# Fitting a minibinder to shikimate kinase

We start with an 80-residue helical minibinder that lays its first, second and fourth helices against bacterial shikimate kinase. All structures and binding effects here are computed, and none has been tested by experiment.

Target: MKSNIVLIGFMGVGKGRTARALAEKTGMFAVDCDDLIESFSNMKVREIFSEFGEPRFRELEQQVAVWLQKQVRNTIISTGGGFFNVPNIRKIGKVVYLHADFNQILETIYAHPNAKKKIKKRPLLNDLAKARTLHESRLPLYRNVADIEIQVGGKTVEQISNAIIKKARLK

Starting binder: DDFDSIAKKIFDELLSKLEDLKKNKGSKEEIFIAAIILSIVKFDSGSFSFPGNFGELIKEFFDNEDEFAEFAEILEDLFQ

The predicted pose of the binder on its target:
Amino acid sequence: MKSNIVLIGFMGVGKGRTARALAEKTGMFAVDCDDLIESFSNMKVREIFSEFGEPRFRELEQQVAVWLQKQVRNTIISTGGGFFNVPNIRKIGKVVYLHADFNQILETIYAHPNAKKKIKKRPLLNDLAKARTLHESRLPLYRNVADIEIQVGGKTVEQISNAIIKKARLK
Amino acid sequence: DDFDSIAKKIFDELLSKLEDLKKNKGSKEEIFIAAIILSIVKFDSGSFSFPGNFGELIKEFFDNEDEFAEFAEILEDLFQ
């Protein structure tokens, strides 16, 4: 039985920060899939997209996913937003979905110092409704591959990591 | 699947709105908000076939590299 923990979820839910907190609490190493892609390709993710496009990035994601499945054990794995689509994700380890509502993602964005400088009013218009609808449509996709779901809204990284340890039965 | 076509439709509509804001001299705040919403939709789209260099596409809606860099930093921090 594999002892890996795979963190999935929308950007801004704190996958990387949660992986680090888990590593500190469990003594397991943590790795990030985008870091592995950059190390393997000797390119930044942004450069891969700009020079070769999304299909090349997805090919590299699949190579990393195969390697993780075959060679990596007892590791906390944080993932990019599209990684949950790799066919072997449940074979890599226990999949933990970090769930945040659309409004929680917006609050994270608006709290960013650069956003606070530029945005004085919150948008309420049709554009938000469309973005919300799309965001909500991903929920079944995440739930389809997840072994565990953690609600992250209003919780600290400490609270989130403790919930993962309890639900995944880590020691 | 219908998800890819729906995502593309929403992306194209939001991009058109961002273009209209720039053409009609919308406020920097309006452009900044529209770019954020478009970016959320781009990342929620998953494996989706549309213009490949999203960063270069968005850069043209900002007045200079410093303003674009401030915007890009938000996205980079969200990927953490």

Helix 1 runs along the target from Asp127 to Arg138. Helix 2 presses against the target's Phe102, Ile109 and the loop around Pro123. Helix 4 reaches from the target's Lys118 to Gly12. Each trial modifies the best design so far, which we call the parent.

## 1. Position 43

First we put leucine in place of Phe43, which rests on the target's Met11. Predicted binding worsens. Leucine still reaches Met11, but the binder's Asp44 loses its hydrogen bond to the target's His135, so the ring may help position its neighbour.

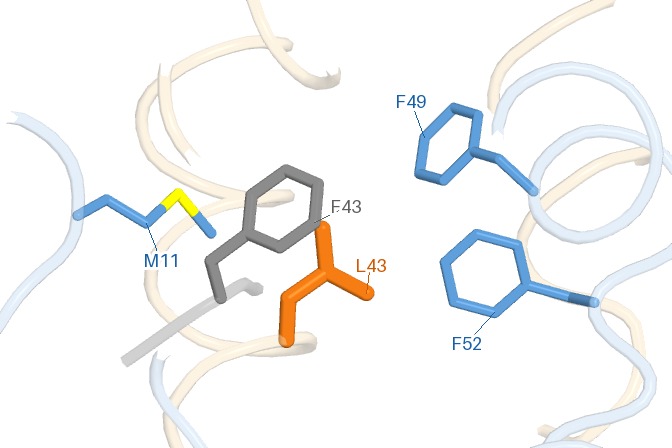
Leucine (orange) in place of Phe43 (gray), with target Met11, Phe49 and Phe52 in blue. In every panel, a dashed line is a polar contact in that particular model; the text follows the consensus of the predictions, so the two can differ.

## 2. Position 41

Next comes tryptophan in place of Val41, which sits against the target's Ala131 and Leu134. Under this mutation, modelled affinity moves sharply downward. No reliable pose emerges, perhaps because the large ring cannot fit between the helices.

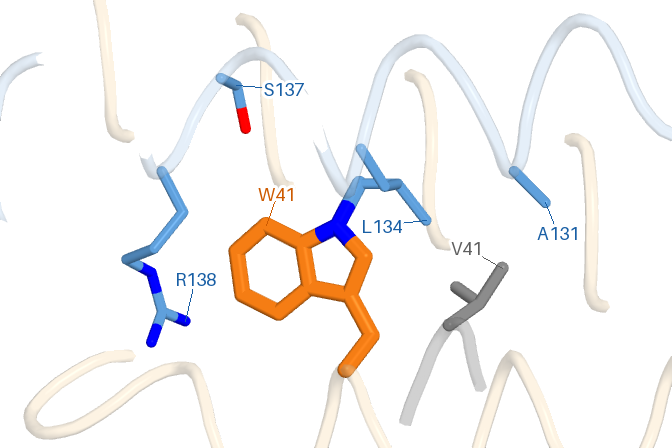
Tryptophan in place of Val41, with target Ala131 and Leu134.

## 3. Position 76

Now consider lysine in place of Glu76, which has no lasting contact with the target. Per the model, binding falls far below the parent's. The binder's placement becomes uncertain. Contacts do not explain this, though added positive charge may be unwelcome near this lysine- and arginine-rich site.

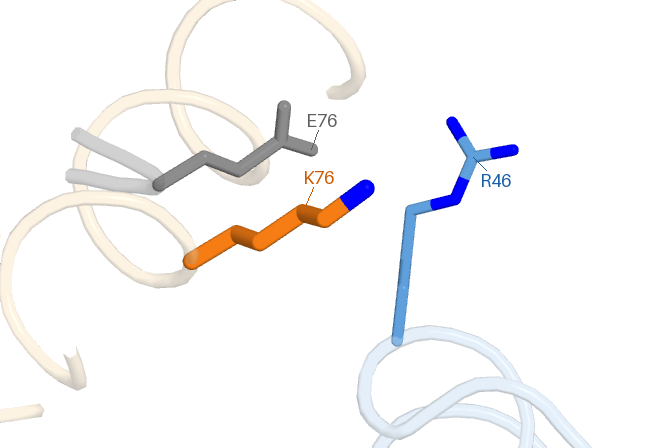
Lysine in place of Glu76, with target Arg46.

## 4. Positions 41, 46 and 78

We combine serine in place of Val41, lysine in place of Gly46 and alanine in place of Leu78. On the target, valine meets Ala131 and Leu134, glycine grazes Glu54, Arg58 and Arg138, and leucine meets Gly12 and Ile109.

Predicted binding worsens. The binder shifts, serine loses Leu134, alanine loses Gly12, and lysine only brushes the surface. Reduced packing is a plausible cause, but we cannot blame one mutation.

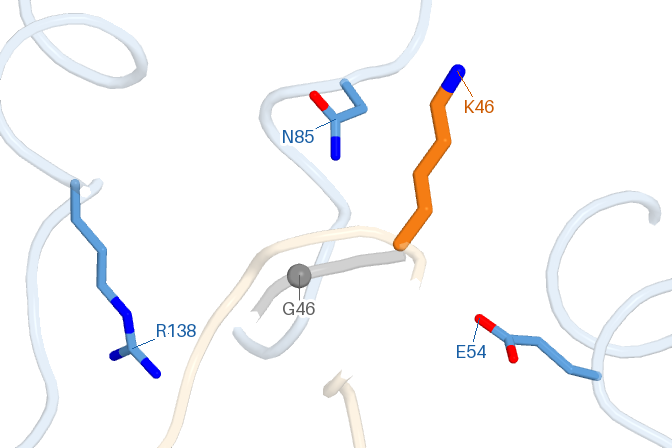
Lysine in place of Gly46, with target Glu54, Asn85 and Arg138.

## 5. Position 36

We try glutamine in place of Ile36, which leans on the target's Ile109. Computed affinity drops steeply, and the model settles on no clear arrangement. Burying a polar amide in this hydrophobic patch is probably costly.

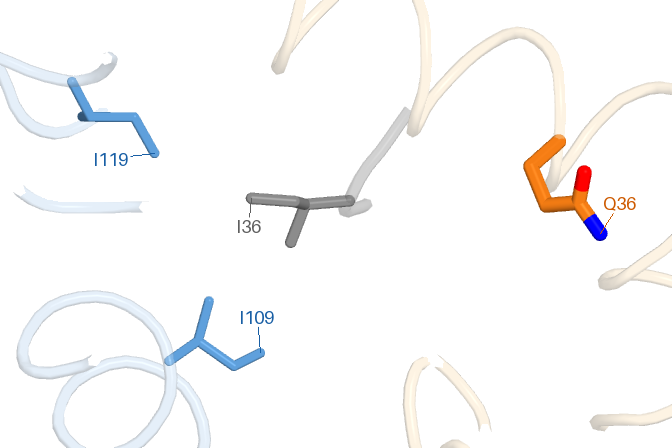
Glutamine in place of Ile36, overlaid on the parent's pose, with target Ile109 and Ile119.

## 6. Position 17

On helix 1, we put asparagine in place of Lys17, which forms a salt bridge with the target's Asp127. Per the model, binding moves upward, and this becomes the parent.

Asparagine hydrogen-bonds to Asp127. The binder's Leu21 now reaches the target's Leu124, and its Glu29 gains the target's Pro123 and the backbone of Arg122. The shorter side chain may let the binder settle against that loop.

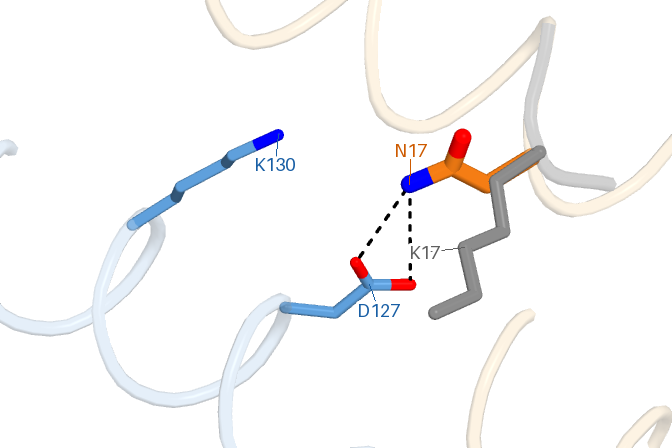
Asparagine in place of Lys17, with target Asp127 and Lys130.

## 7. Position 33

Here is leucine in place of Ile33, which touches the target's Tyr110 and the loop from Ile119 to Leu124. Predicted binding holds, so the parent stays. Leucine gives up Tyr110 but keeps the loop contacts, suggesting that either shape serves.

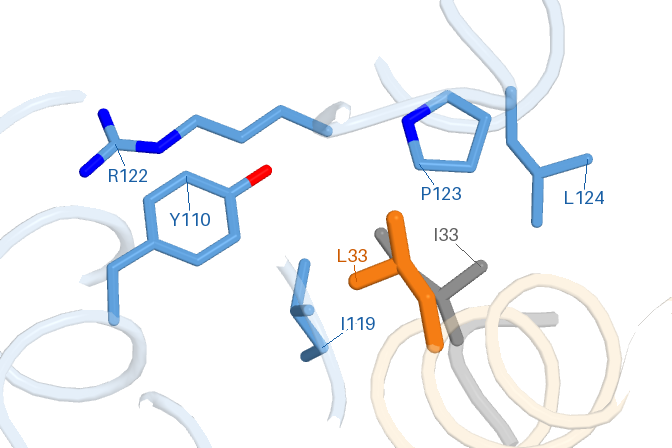
Leucine in place of Ile33, with target Tyr110, Ile119, Pro123 and Leu124.

## 8. Position 80

At the binder's tail, we put aspartate in place of Gln80, whose backbone hydrogen-bonds to the target's Gly16 and Arg17. Modelled affinity hardly moves, and we keep the parent. Those bonds persist and a salt bridge forms with the target's Arg20, perhaps too exposed to add much.

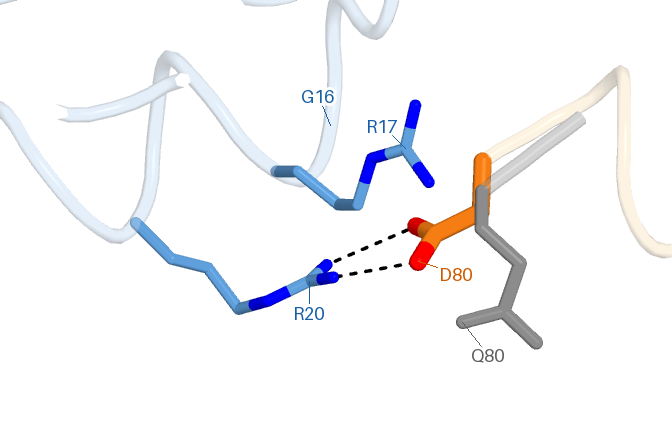
Aspartate in place of Gln80, with target Gly16, Arg17 and Arg20.

## 9. Positions 21, 29 and 37

Now take histidine in place of Leu21, arginine in place of Glu29 and leucine in place of Ile37. Both original hydrophobic residues touch the target's Leu124, while the glutamate hydrogen-bonds to the target's backbone from Lys120 to Arg122.

Per the model, binding moves far downward, leaving no dependable pose. Arginine could be repelled by this basic loop, although the other mutations may contribute.

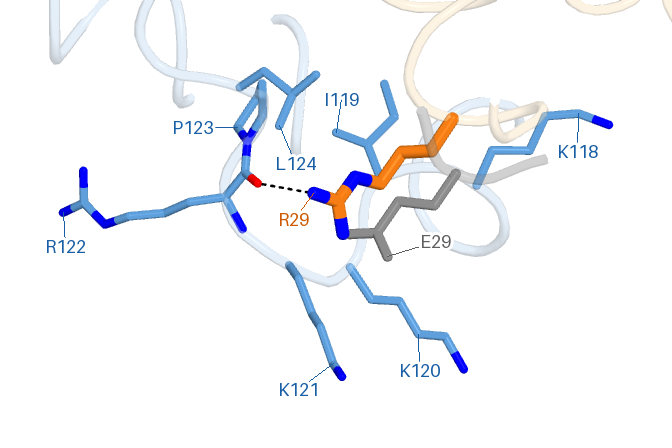
Arginine in place of Glu29, with target Lys118 through Leu124.

## 10. Positions 17, 32 and 79

We put glutamine in place of Asn17, valine in place of Phe32 and aspartate in place of Phe79. On the target, the asparagine bonds to Asp127, the first ring lies against Lys118 and Ile119, and the second covers Met11.

Predicted binding worsens greatly. With no trustworthy structure to inspect, we can only suspect the loss of aromatic packing.

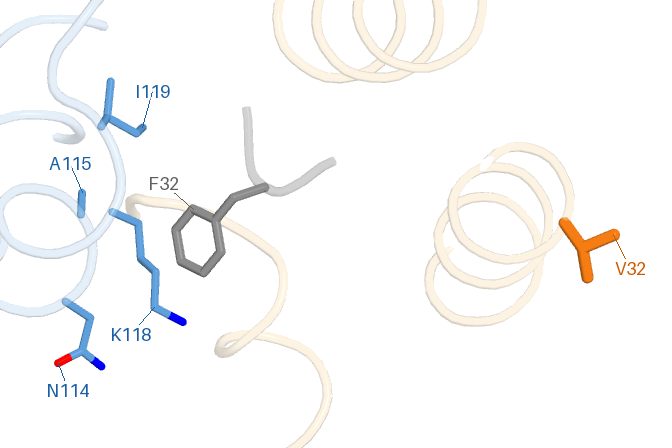
Valine in place of Phe32, overlaid on the parent's pose, with target Lys118 and Ile119.

## 11. Positions 17, 30 and 40

This trial has glutamate in place of Asn17, aspartate in place of Glu30 and methionine in place of Ile40. The originals touch, respectively, the target's Asp127, its Pro123, and its patch of Phe10, Phe102 and Ile109.

Computed affinity moves downward. The new glutamate and aspartate pair with the target's Lys130 and Lys121, and methionine adds its Leu106. But the glutamate also sits close to Asp127, and that repulsion may outweigh the gains.

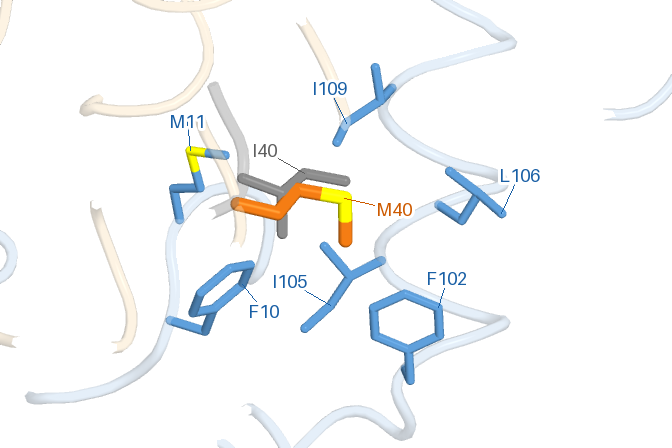
Methionine in place of Ile40, with target Phe10, Phe102, Leu106 and Ile109.

## 12. Position 67

Consider asparagine in place of Glu67, which only skims the target's Lys118. Per the model, binding falls below the parent's. Asparagine finds no steady partner, and the binder's Leu21 and Glu29 lose some packing against the target's loop. Weaker long-range attraction is a possible reason.

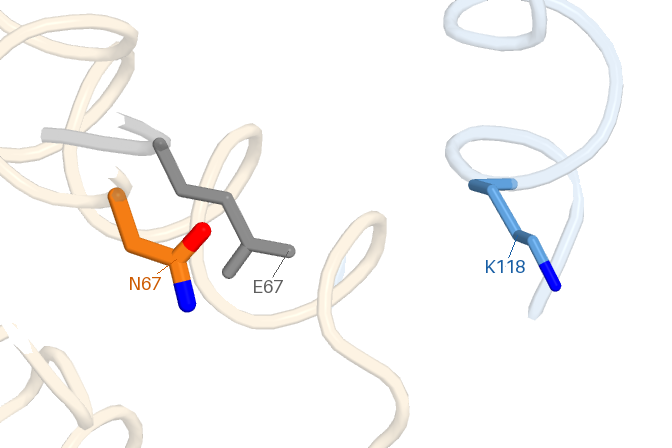
Asparagine in place of Glu67, with target Lys118.

## 13. Positions 70, 74 and 78

Along helix 4, we put glutamine in place of Glu70, phenylalanine in place of Ile74 and threonine in place of Leu78. On the target, glutamate pairs with Lys117 and Lys118, isoleucine touches His112, Asn114 and Ala115, and leucine meets Met11, Gly12 and Ile109.

Predicted binding worsens. The salt bridges vanish, phenylalanine keeps only His112, and threonine scarcely reaches the target. Any of these losses could matter.

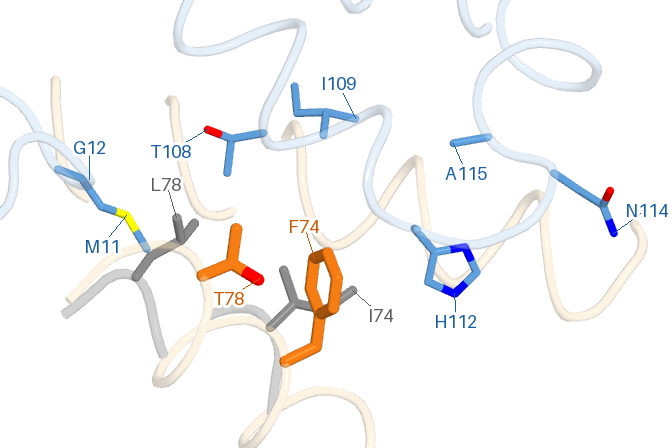
Phenylalanine in place of Ile74 and threonine in place of Leu78, with target Met11, Ile109 and His112.

## 14. Positions 33, 40 and 44

On helix 2, we combine leucine in place of Ile33, methionine in place of Ile40 and methionine in place of Asp44. The isoleucines meet the target's Pro123 loop and Phe102 patch. The aspartate lies against the target's Phe10 and Leu134 and hydrogen-bonds to its His135.

Modelled affinity moves upward, and all three mutations enter the parent. The binder's Met44 keeps the packing without the His135 bond, while Met40 trades the target's Phe10 for Met11. Removing a charge from hydrophobic surroundings may help. Still, Met44 is never tried alone, so the credit belongs to the combination.

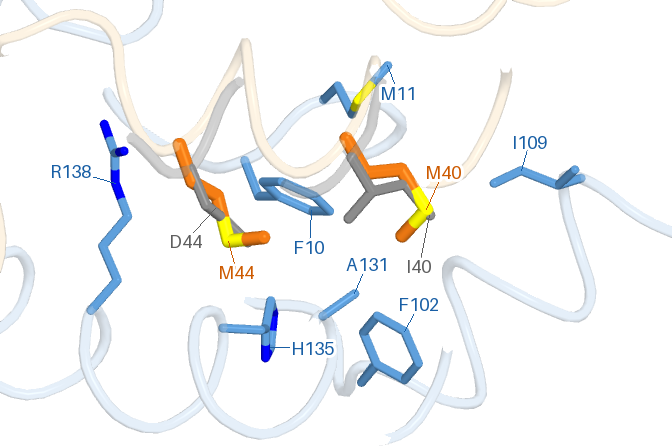
Methionines in place of Asp44 and Ile40, with target Phe10, Met11, Phe102 and His135.

## 15. Position 74

We put leucine in place of Ile74, which touches the target's His112, Asn114 and Ala115. Per the model, binding moves neither up nor down appreciably, and the parent stays. Leucine loses Asn114 while the binder's Phe32 picks it up, possibly compensating.

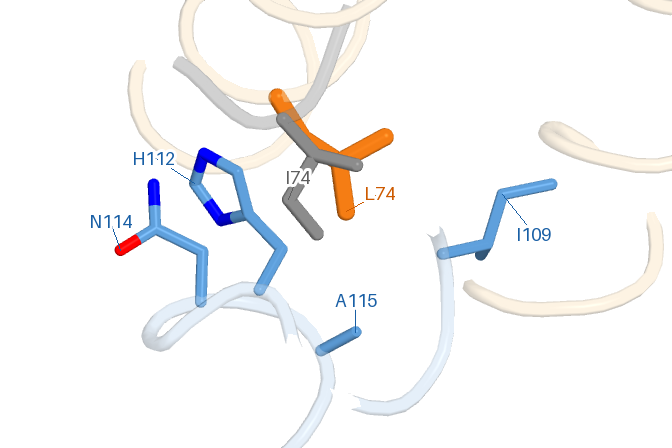
Leucine in place of Ile74, with target His112, Asn114 and Ala115.

## What this target wants

The best design comes from trial 14 and carries Asn17, Leu33, Met40 and Met44. Its interface is confidently modelled, and its predicted binding is far better than the starting design's.

Final binder: DDFDSIAKKIFDELLSNLEDLKKNKGSKEEIFLAAIILSMVKFMSGSFSFPGNFGELIKEFFDNEDEFAEFAEILEDLFQ

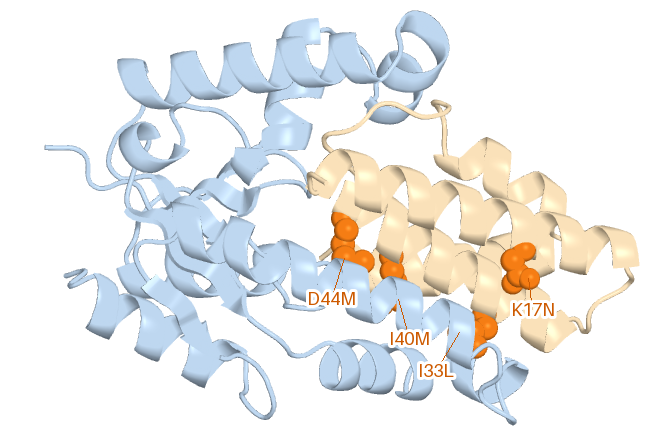
The final complex, with the target pale blue, the binder pale orange and the mutated side chains as orange spheres.

The predictions favor a hydrophobic face on the binder's helix 2: isoleucine or leucine at 33, isoleucine at 36, compact valine at 41, a ring at 43, and methionines at 40 and 44, which arrive together with Leu33. On helix 1, they favor short, neutral Asn17 opposite the target's Asp127.

Combined mutations suggest, less firmly, keeping the binder's Phe32, Leu78 and Phe79 for packing, and its Glu29 and Glu70 facing the target's basic stretch. The predictions argue against polarity at binder position 36, great bulk at 41, and giving up the acids at 67 and 76, even though those two make little direct contact.